Side-chain changes in a nanobody designed against a CENP-V/GFA domain protein

The target is a CENP-V/GFA domain-containing protein from Gammaproteobacteria, or possibly one domain of it: MVTGSCICNTIEFEVAGDDFEVVQCHCSKCRRITGSTADAMIVVPRNTLTWIKGLESISTYKSENGGGRSFCGNCGGPLPNEDGDVYWVPAGILNGDYKATVKAHIYVGSKLPWEEIGGSAPQYEENVT

The starting binder is a nanobody (VHH): QVQLQESGGGLVQAGGSLRLSCAASGTSLEYSKTGWYRQAPGKEREFVAAISLLGDTKYADSVKGRFTISRDNAKNTVYLQMNSLKPEDTAVYYCAVKVYIGGGFDEYEYWGQGTQVTVSS

Predicted starting complex, target first:
Amino acid sequence: MVTGSCICNTIEFEVAGDDFEVVQCHCSKCRRITGSTADAMIVVPRNTLTWIKGLESISTYKSENGGGRSFCGNCGGPLPNEDGDVYWVPAGILNGDYKATVKAHIYVGSKLPWEEIGGSAPQYEENVT
Amino acid sequence: QVQLQESGGGLVQAGGSLRLSCAASGTSLEYSKTGWYRQAPGKEREFVAAISLLGDTKYADSVKGRFTISRDNAKNTVYLQMNSLKPEDTAVYYCAVKVYIGGGFDEYEYWGQGTQVTVSS
Repeated sequence: MVTGSCICNTIEFEVAGDDFEVVQCHCSKCRRITGSTADAMIVVPRNTLTWIKGLESISTYKSENGGGRSFCGNCGGPLPNEDGDVYWVPAGILNGDYKATVKAHIYVGSKLPWEEIGGSAPQYEENVT
Repeated sequence: QVQLQESGGGLVQAGGSLRLSCAASGTSLEYSKTGWYRQAPGKEREFVAAISLLGDTKYADSVKGRFTISRDNAKNTVYLQMNSLKPEDTAVYYCAVKVYIGGGFDEYEYWGQGTQVTVSS
């Protein structure tokens, strides 16, 4: 079990497992959502994530296409986002020294020009306009 | 650009088998939802099979037990193995992928050009 939380600790959750796969998305929307060079996400089965506390404080921003992203209503920190049978978990909010492997970089055609992507994971060029 | 290239269609006798391939460029099929759909002349396009991000599979009732969807992540390709084919399976088969942005913030759907499958009696 690996725990996670927002920076203010109002919201806590745990995920079953100890070795995760990370996808990094470099599109302009993902950069704006995170305020960073990429959105580093872990995909887990919905039934492996358990909310410990603070669900009532979750704030959701709805996109024009009906999706959204979840954040702590107190501190603004990003949270796991439920999408059908999975949760998309921001990799940076998991506690401890969990094991992870970056498996792919997507939308690298939209990365910031000063970012240099390290490692050997496959890179996919598709641009989001 | 996300591009999908179907192959493997053709003419086959009833009871026979075909394997369709859908090769993707511009996105990762491992982190997408991929499906096969088909359209027979004069009919609406119908769902055949799908494979999720996690590898879970779904099938239309009409093909359960005869068709198998699979994914080869190293080749960025999804397959549809079609066994015990019937004349009713005759259709153009389309590969479609739903690509996620921002962990489900948005999604985009892309379609291949289709490949003809004809099952003779």

The site consists mostly of strands and loops. At the outset, the binder's CDR1 rests on target Val23 and Tyr124, while Leu53 and Leu54 in CDR2 cover a hydrophobic patch of target Val43, Pro45, Val86 and Trp88. CDR3 meets a more polar surface that includes target Lys29, Asn65, Arg69 and Tyr107. Residues are numbered sequentially along each chain, not by an antibody scheme.

All structures and outcomes here are computed predictions, and real binding may differ. Each step modifies the parent, meaning the best design so far.

The first step, G26Q in CDR1, increases predicted affinity. Gly26 only grazes target Glu126, and Gln26 extends this light contact to Tyr124 and Glu125. Elsewhere, binder Ile101 gains packing on target Cys25 and Cys27, and binder Tyr110 a hydrogen bond to target Tyr107, so the benefit may be indirect. The change is kept.

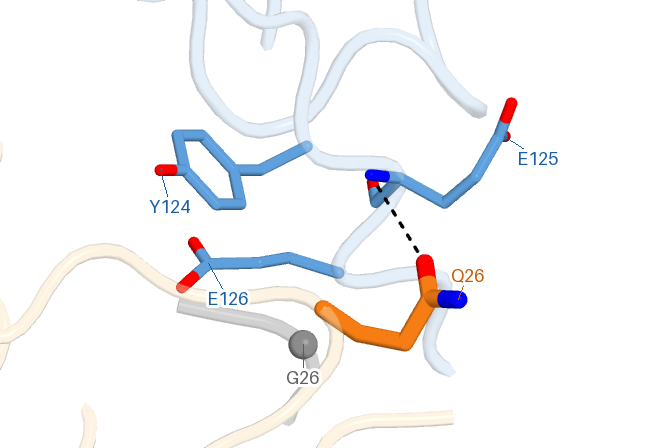
G26Q, with the old side chain in gray, the new one in orange and target Tyr124, Glu125 and Glu126 in blue. Only one of the repeated predictions is pictured each time, with dashes for its possible hydrogen bonds; the text counts only contacts that most of the models share.

With F105I in CDR3, predicted affinity is lower. Phe105 lies against target Ile33, Tyr61, Ser63, Gly68 and Arg69. Isoleucine keeps Ile33 and Arg69 and reaches Lys29 and Cys30, but gives up Tyr61 and a backbone hydrogen bond to Ser63. The flat ring probably spans this surface better, and it stays.

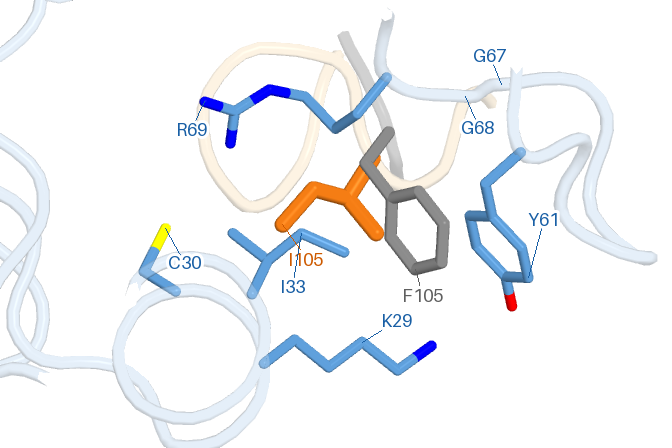
F105I among target residues including Lys29, Ile33, Tyr61 and Arg69.

Y108L, also in CDR3, decreases predicted affinity. Tyr108 only brushes target Lys29 and Tyr107, whereas leucine packs against Val128. However, binder Ile101 loses target Cys25 and Lys29, which suggests that the tyrosine helps position the loop. The parent keeps Tyr108.

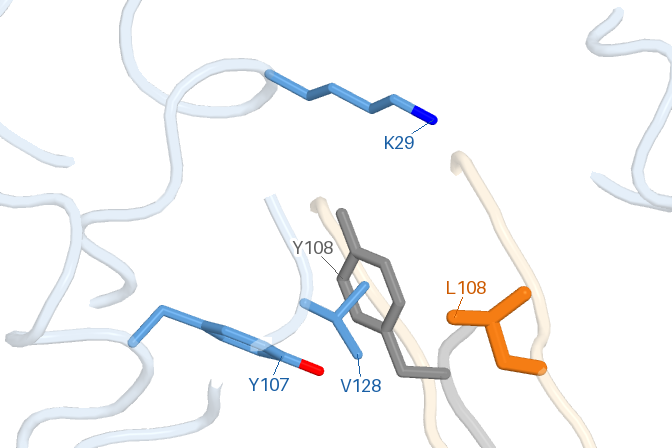
Y108L with target Lys29, Tyr107 and Val128.

The next step, I101F in CDR3, lowers predicted affinity. Ile101 nestles among target Cys25, Cys27, Lys29, Cys30 and Tyr107. Phenylalanine retains only Tyr107, and the binder shifts on the target. A rigid ring seems to fit this spot poorly, and the change is dropped.

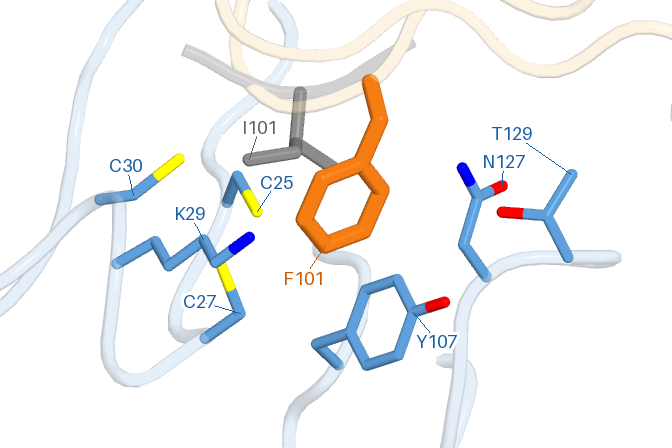
I101F among target residues including Cys25, Cys27, Lys29, Cys30 and Tyr107.

For I101W, predicted affinity is lower than the parent's. The binder can no longer be placed reliably, so there are no new contacts to interpret. The result is consistent with a poor fit for aromatic rings beside the target's cysteines, and tryptophan is not retained.

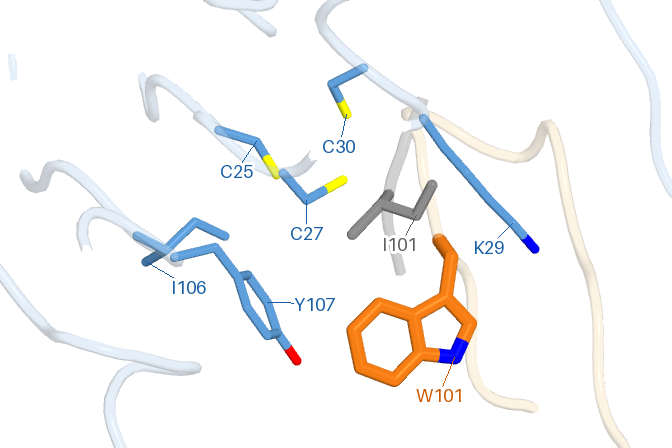
I101W with target Cys25, Cys27, Lys29, Cys30, Ile106 and Tyr107.

In CDR1, S28D decreases predicted affinity. Ser28 sits against target Tyr124, while aspartate leaves that ring and hardly reaches Asn127. A charged group may be less suited to lying on an aromatic surface. A new salt bridge from binder Glu30 to target Lys103 does not appear to compensate, and Ser28 stays.

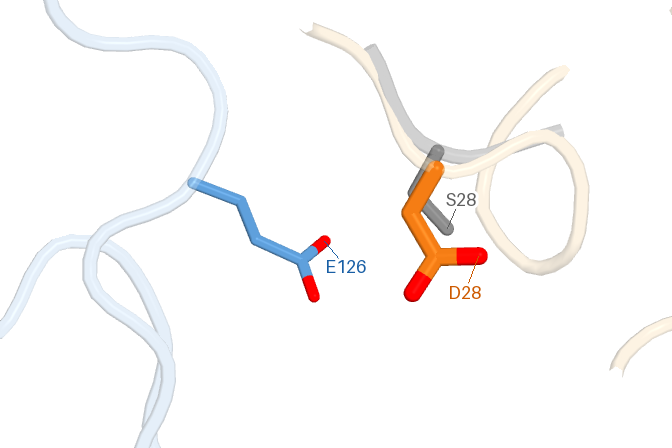
S28D near target Glu126, with the old binder laid onto the new pose.

G104K in CDR3 gives lower predicted affinity. Gly104 has only glancing contacts. Lysine packs against target Asp83 and forms a backbone hydrogen bond with Gly68, but binder Gly103 loses its bond to target Asn81. The loop may need glycine's flexibility more than a positive charge near Asp83, and the change is discarded.

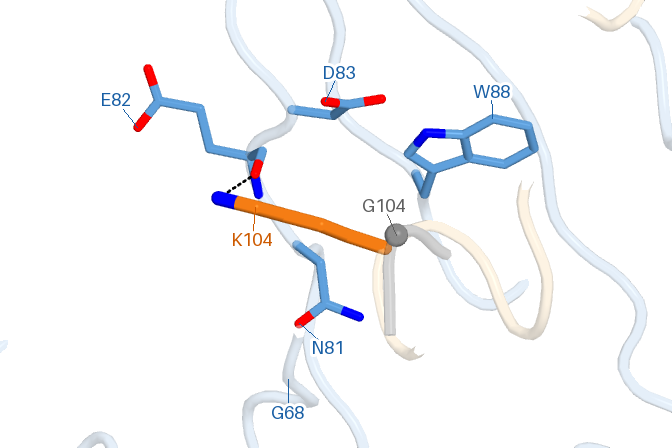
G104K with target Gly68, Asn81, Glu82, Asp83 and Trp88.

After T27K in CDR1, predicted affinity decreases. Thr27 packs against target Glu126 and hydrogen-bonds to it. Lysine makes a salt bridge there and a hydrogen bond to target Tyr107, but the binder moves, and its Val2 and Ser28 lose target Glu126 and Tyr124, respectively. The longer side chain apparently pairs its charge at its neighbours' expense, and Thr27 remains.

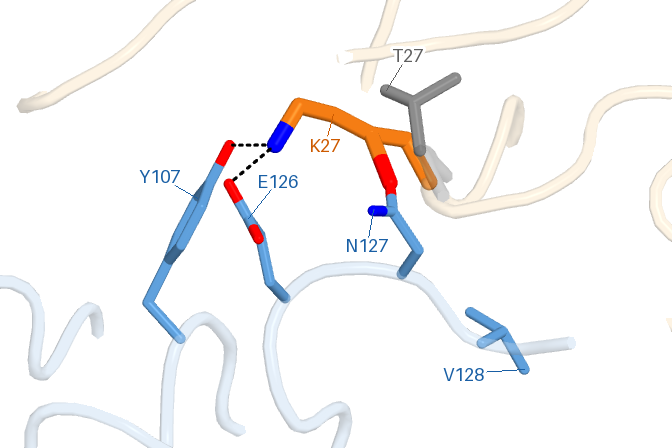
T27K near target Tyr107, Glu126, Asn127 and Val128, with the old binder laid onto the new pose.

V99F in CDR3 lowers predicted affinity. Valine rests on target Tyr107, whereas the larger phenylalanine finds no stable partner. Binder Ile101 also loses target Cys25 and Cys27, so the added bulk may displace the loop. Valine is retained.

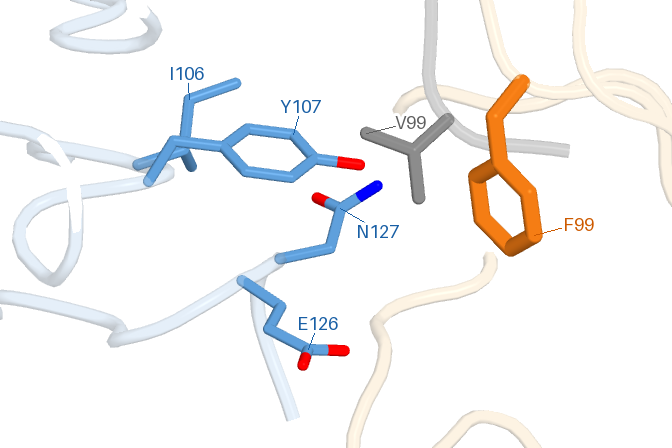
V99F with target Ile106, Tyr107, Glu126 and Asn127.

One step combines L53I in CDR2 with D106P in CDR3, and predicted affinity increases. In the parent, Leu53 contacts target Trp88, and isoleucine adds Val86. Asp106 has a salt bridge to target Lys29 and a hydrogen bond to Asn65, both of which proline gives up. Elsewhere, binder Val2 engages target Asn127, and binder Lys33 pairs with target Asp83. Better hydrophobic packing or a stiffer CDR3 could outweigh the lost polar bonds, but neither change is tested alone. Both are carried forward.

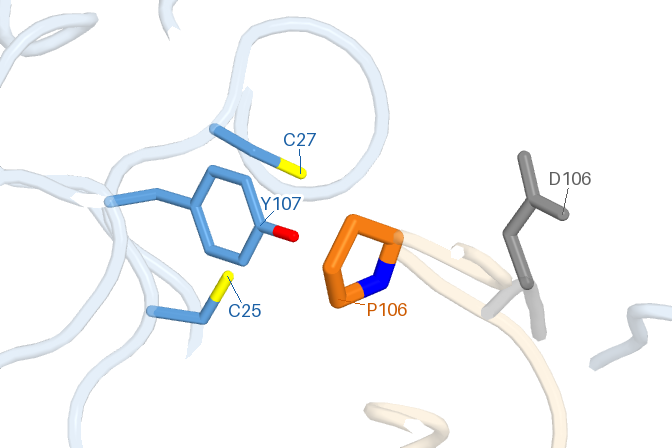
D106P with target Cys25, Cys27 and Tyr107, with the old binder laid onto the new pose.

L54F in CDR2 leaves predicted affinity about the same. Leucine covers target Pro45, Asp85 and Val86, and phenylalanine trades Asp85 for Val43 and Val44. Binder Ile53 meanwhile loses target Val86, so the ring may simply redistribute packing over the patch. The parent keeps Leu54.

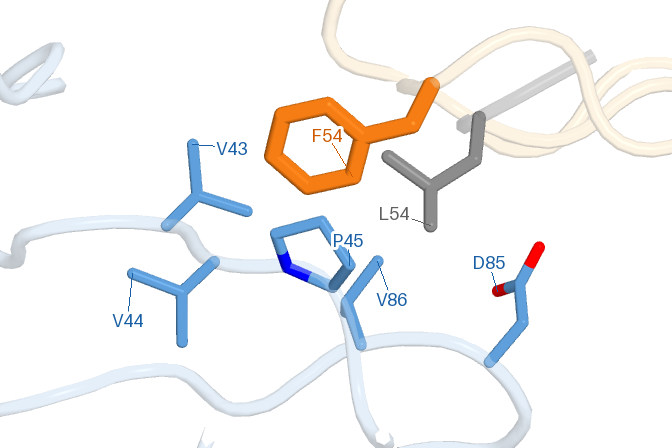
L54F with target Val43, Val44, Pro45, Asp85 and Val86.

With I101V, predicted affinity is essentially unchanged. In this parent Ile101 packs only against target Cys25, and valine instead meets Met41, Trp88 and Ile106. One hydrophobic arrangement seems to substitute for another, and the change is not adopted.

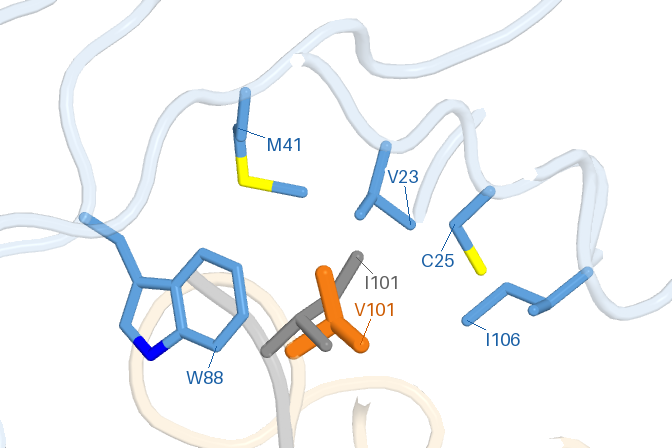
I101V with target Val23, Cys25, Met41, Trp88 and Ile106.

At the same position, I101R increases predicted affinity. Arginine keeps target Cys25, adds packing on Cys27 and Tyr107, and hydrogen-bonds to Tyr107. Binder Glu109 and Tyr110 also gain hydrogen bonds, to target Tyr107 and the Asn127 backbone, respectively. Size alone is thus unlikely to explain the aromatic results in the earlier parent. A slender, flexible chain may fit where rings do not, while offering a polar tip that isoleucine and valine lack. Arg101 joins the parent.

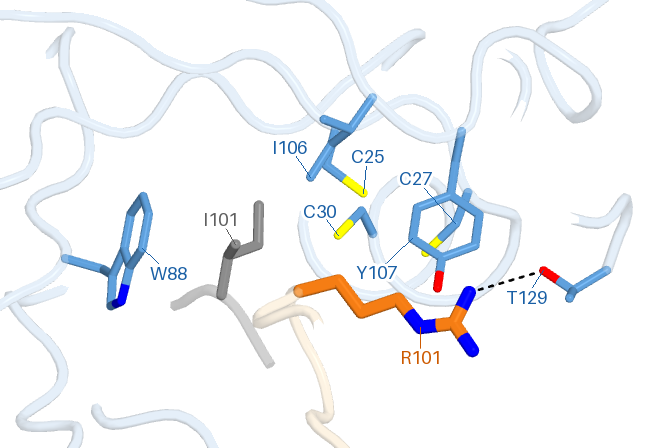
I101R among target residues including Cys25, Cys27 and Tyr107.

For D56S in CDR2, predicted affinity is higher. Asp56 holds a negative charge close to target Asp85, whereas serine is neutral and makes only marginal contact. With no other contacts altered, relief of repulsion is the likely cause. The change is kept.

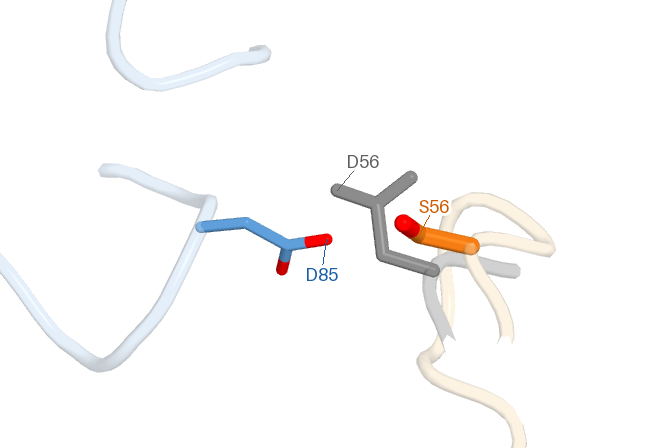
D56S beside target Asp85.

R101I restores the original residue, and predicted affinity decreases sharply. Arg101 packs against target Cys25 and Tyr107, hydrogen-bonds to Tyr107, and bonds through its backbone to Arg69. Isoleucine contacts only target Ile106, and binder Val2 and Gln26 lose contacts with target Asn127 and Glu125. Arginine therefore seems to steady the wider interface, and it stays. The contacts do not explain why this loss exceeds the earlier gain.

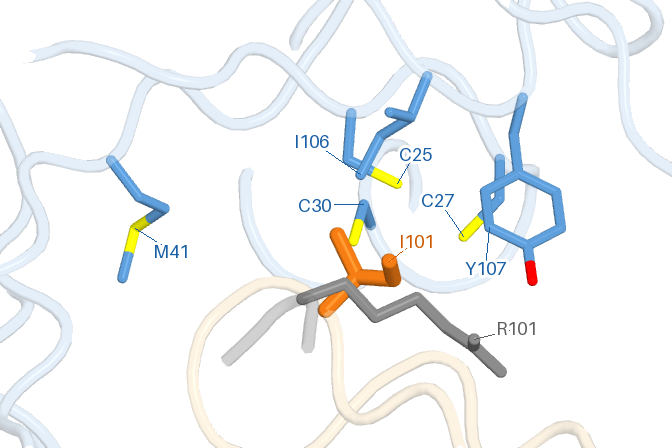
R101I with target Cys25, Cys27, Cys30, Met41, Ile106 and Tyr107.

With Q26I in CDR1, predicted affinity is far lower. In this parent Gln26 packs against target Glu125, hydrogen-bonds to its backbone, and pairs backbone to backbone with Glu126. The isoleucine variant yields no dependable binding arrangement. Its side chain cannot hydrogen-bond and its branching may disturb the backbone pairing, although both explanations are tentative. Gln26 remains.

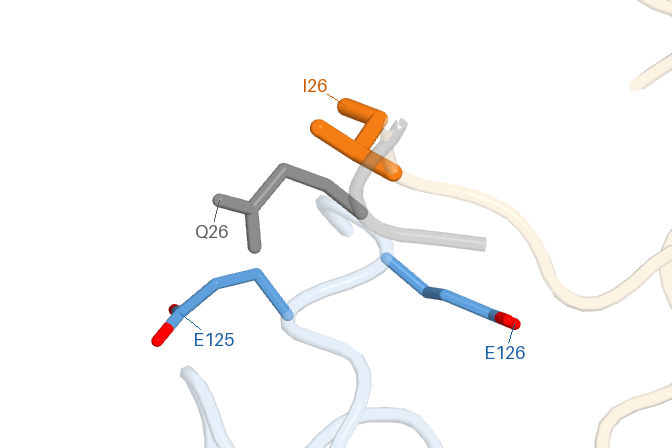
Q26I beside target Glu125 and Glu126.

The best design overall carries G26Q, L53I, D56S, I101R and D106P. Its interface is modelled with confidence, and its predicted affinity is far higher than at the start. Its sequence is: QVQLQESGGGLVQAGGSLRLSCAASQTSLEYSKTGWYRQAPGKEREFVAAISILGSTKYADSVKGRFTISRDNAKNTVYLQMNSLKPEDTAVYYCAVKVYRGGGFPEYEYWGQGTQVTVSS

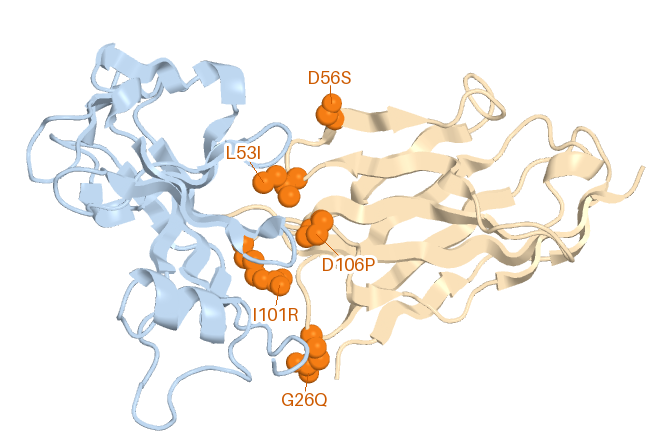
The final complex, with the target in pale blue, the binder in pale orange and the side chains that differ from the start as orange spheres.

Against this target, the predictions favor a binder that engages three areas. Beside target Cys25 and Tyr107, binder position 101 does best with arginine, a long, flexible side chain that both packs and hydrogen-bonds, supported by a compact valine at 99. Along target Tyr124 to Asn127, they favor neutral polar residues in CDR1, namely Gln26, Thr27 and Ser28, with binder Val2 and Tyr110 adding contacts. The patch around target Val43, Val86 and Trp88 takes hydrophobic side chains at binder positions 53, 54 and 100, with leucine and phenylalanine about equal at 54.

The predictions also favor a neutral residue over an acid at binder position 56, next to target Asp85, and keeping Gly104, Phe105 and Tyr108 in CDR3. They disfavor aromatic rings at binder positions 99 and 101, isoleucine at 26, and the charged residues tried at 27, 28 and 104, even where a new salt bridge forms.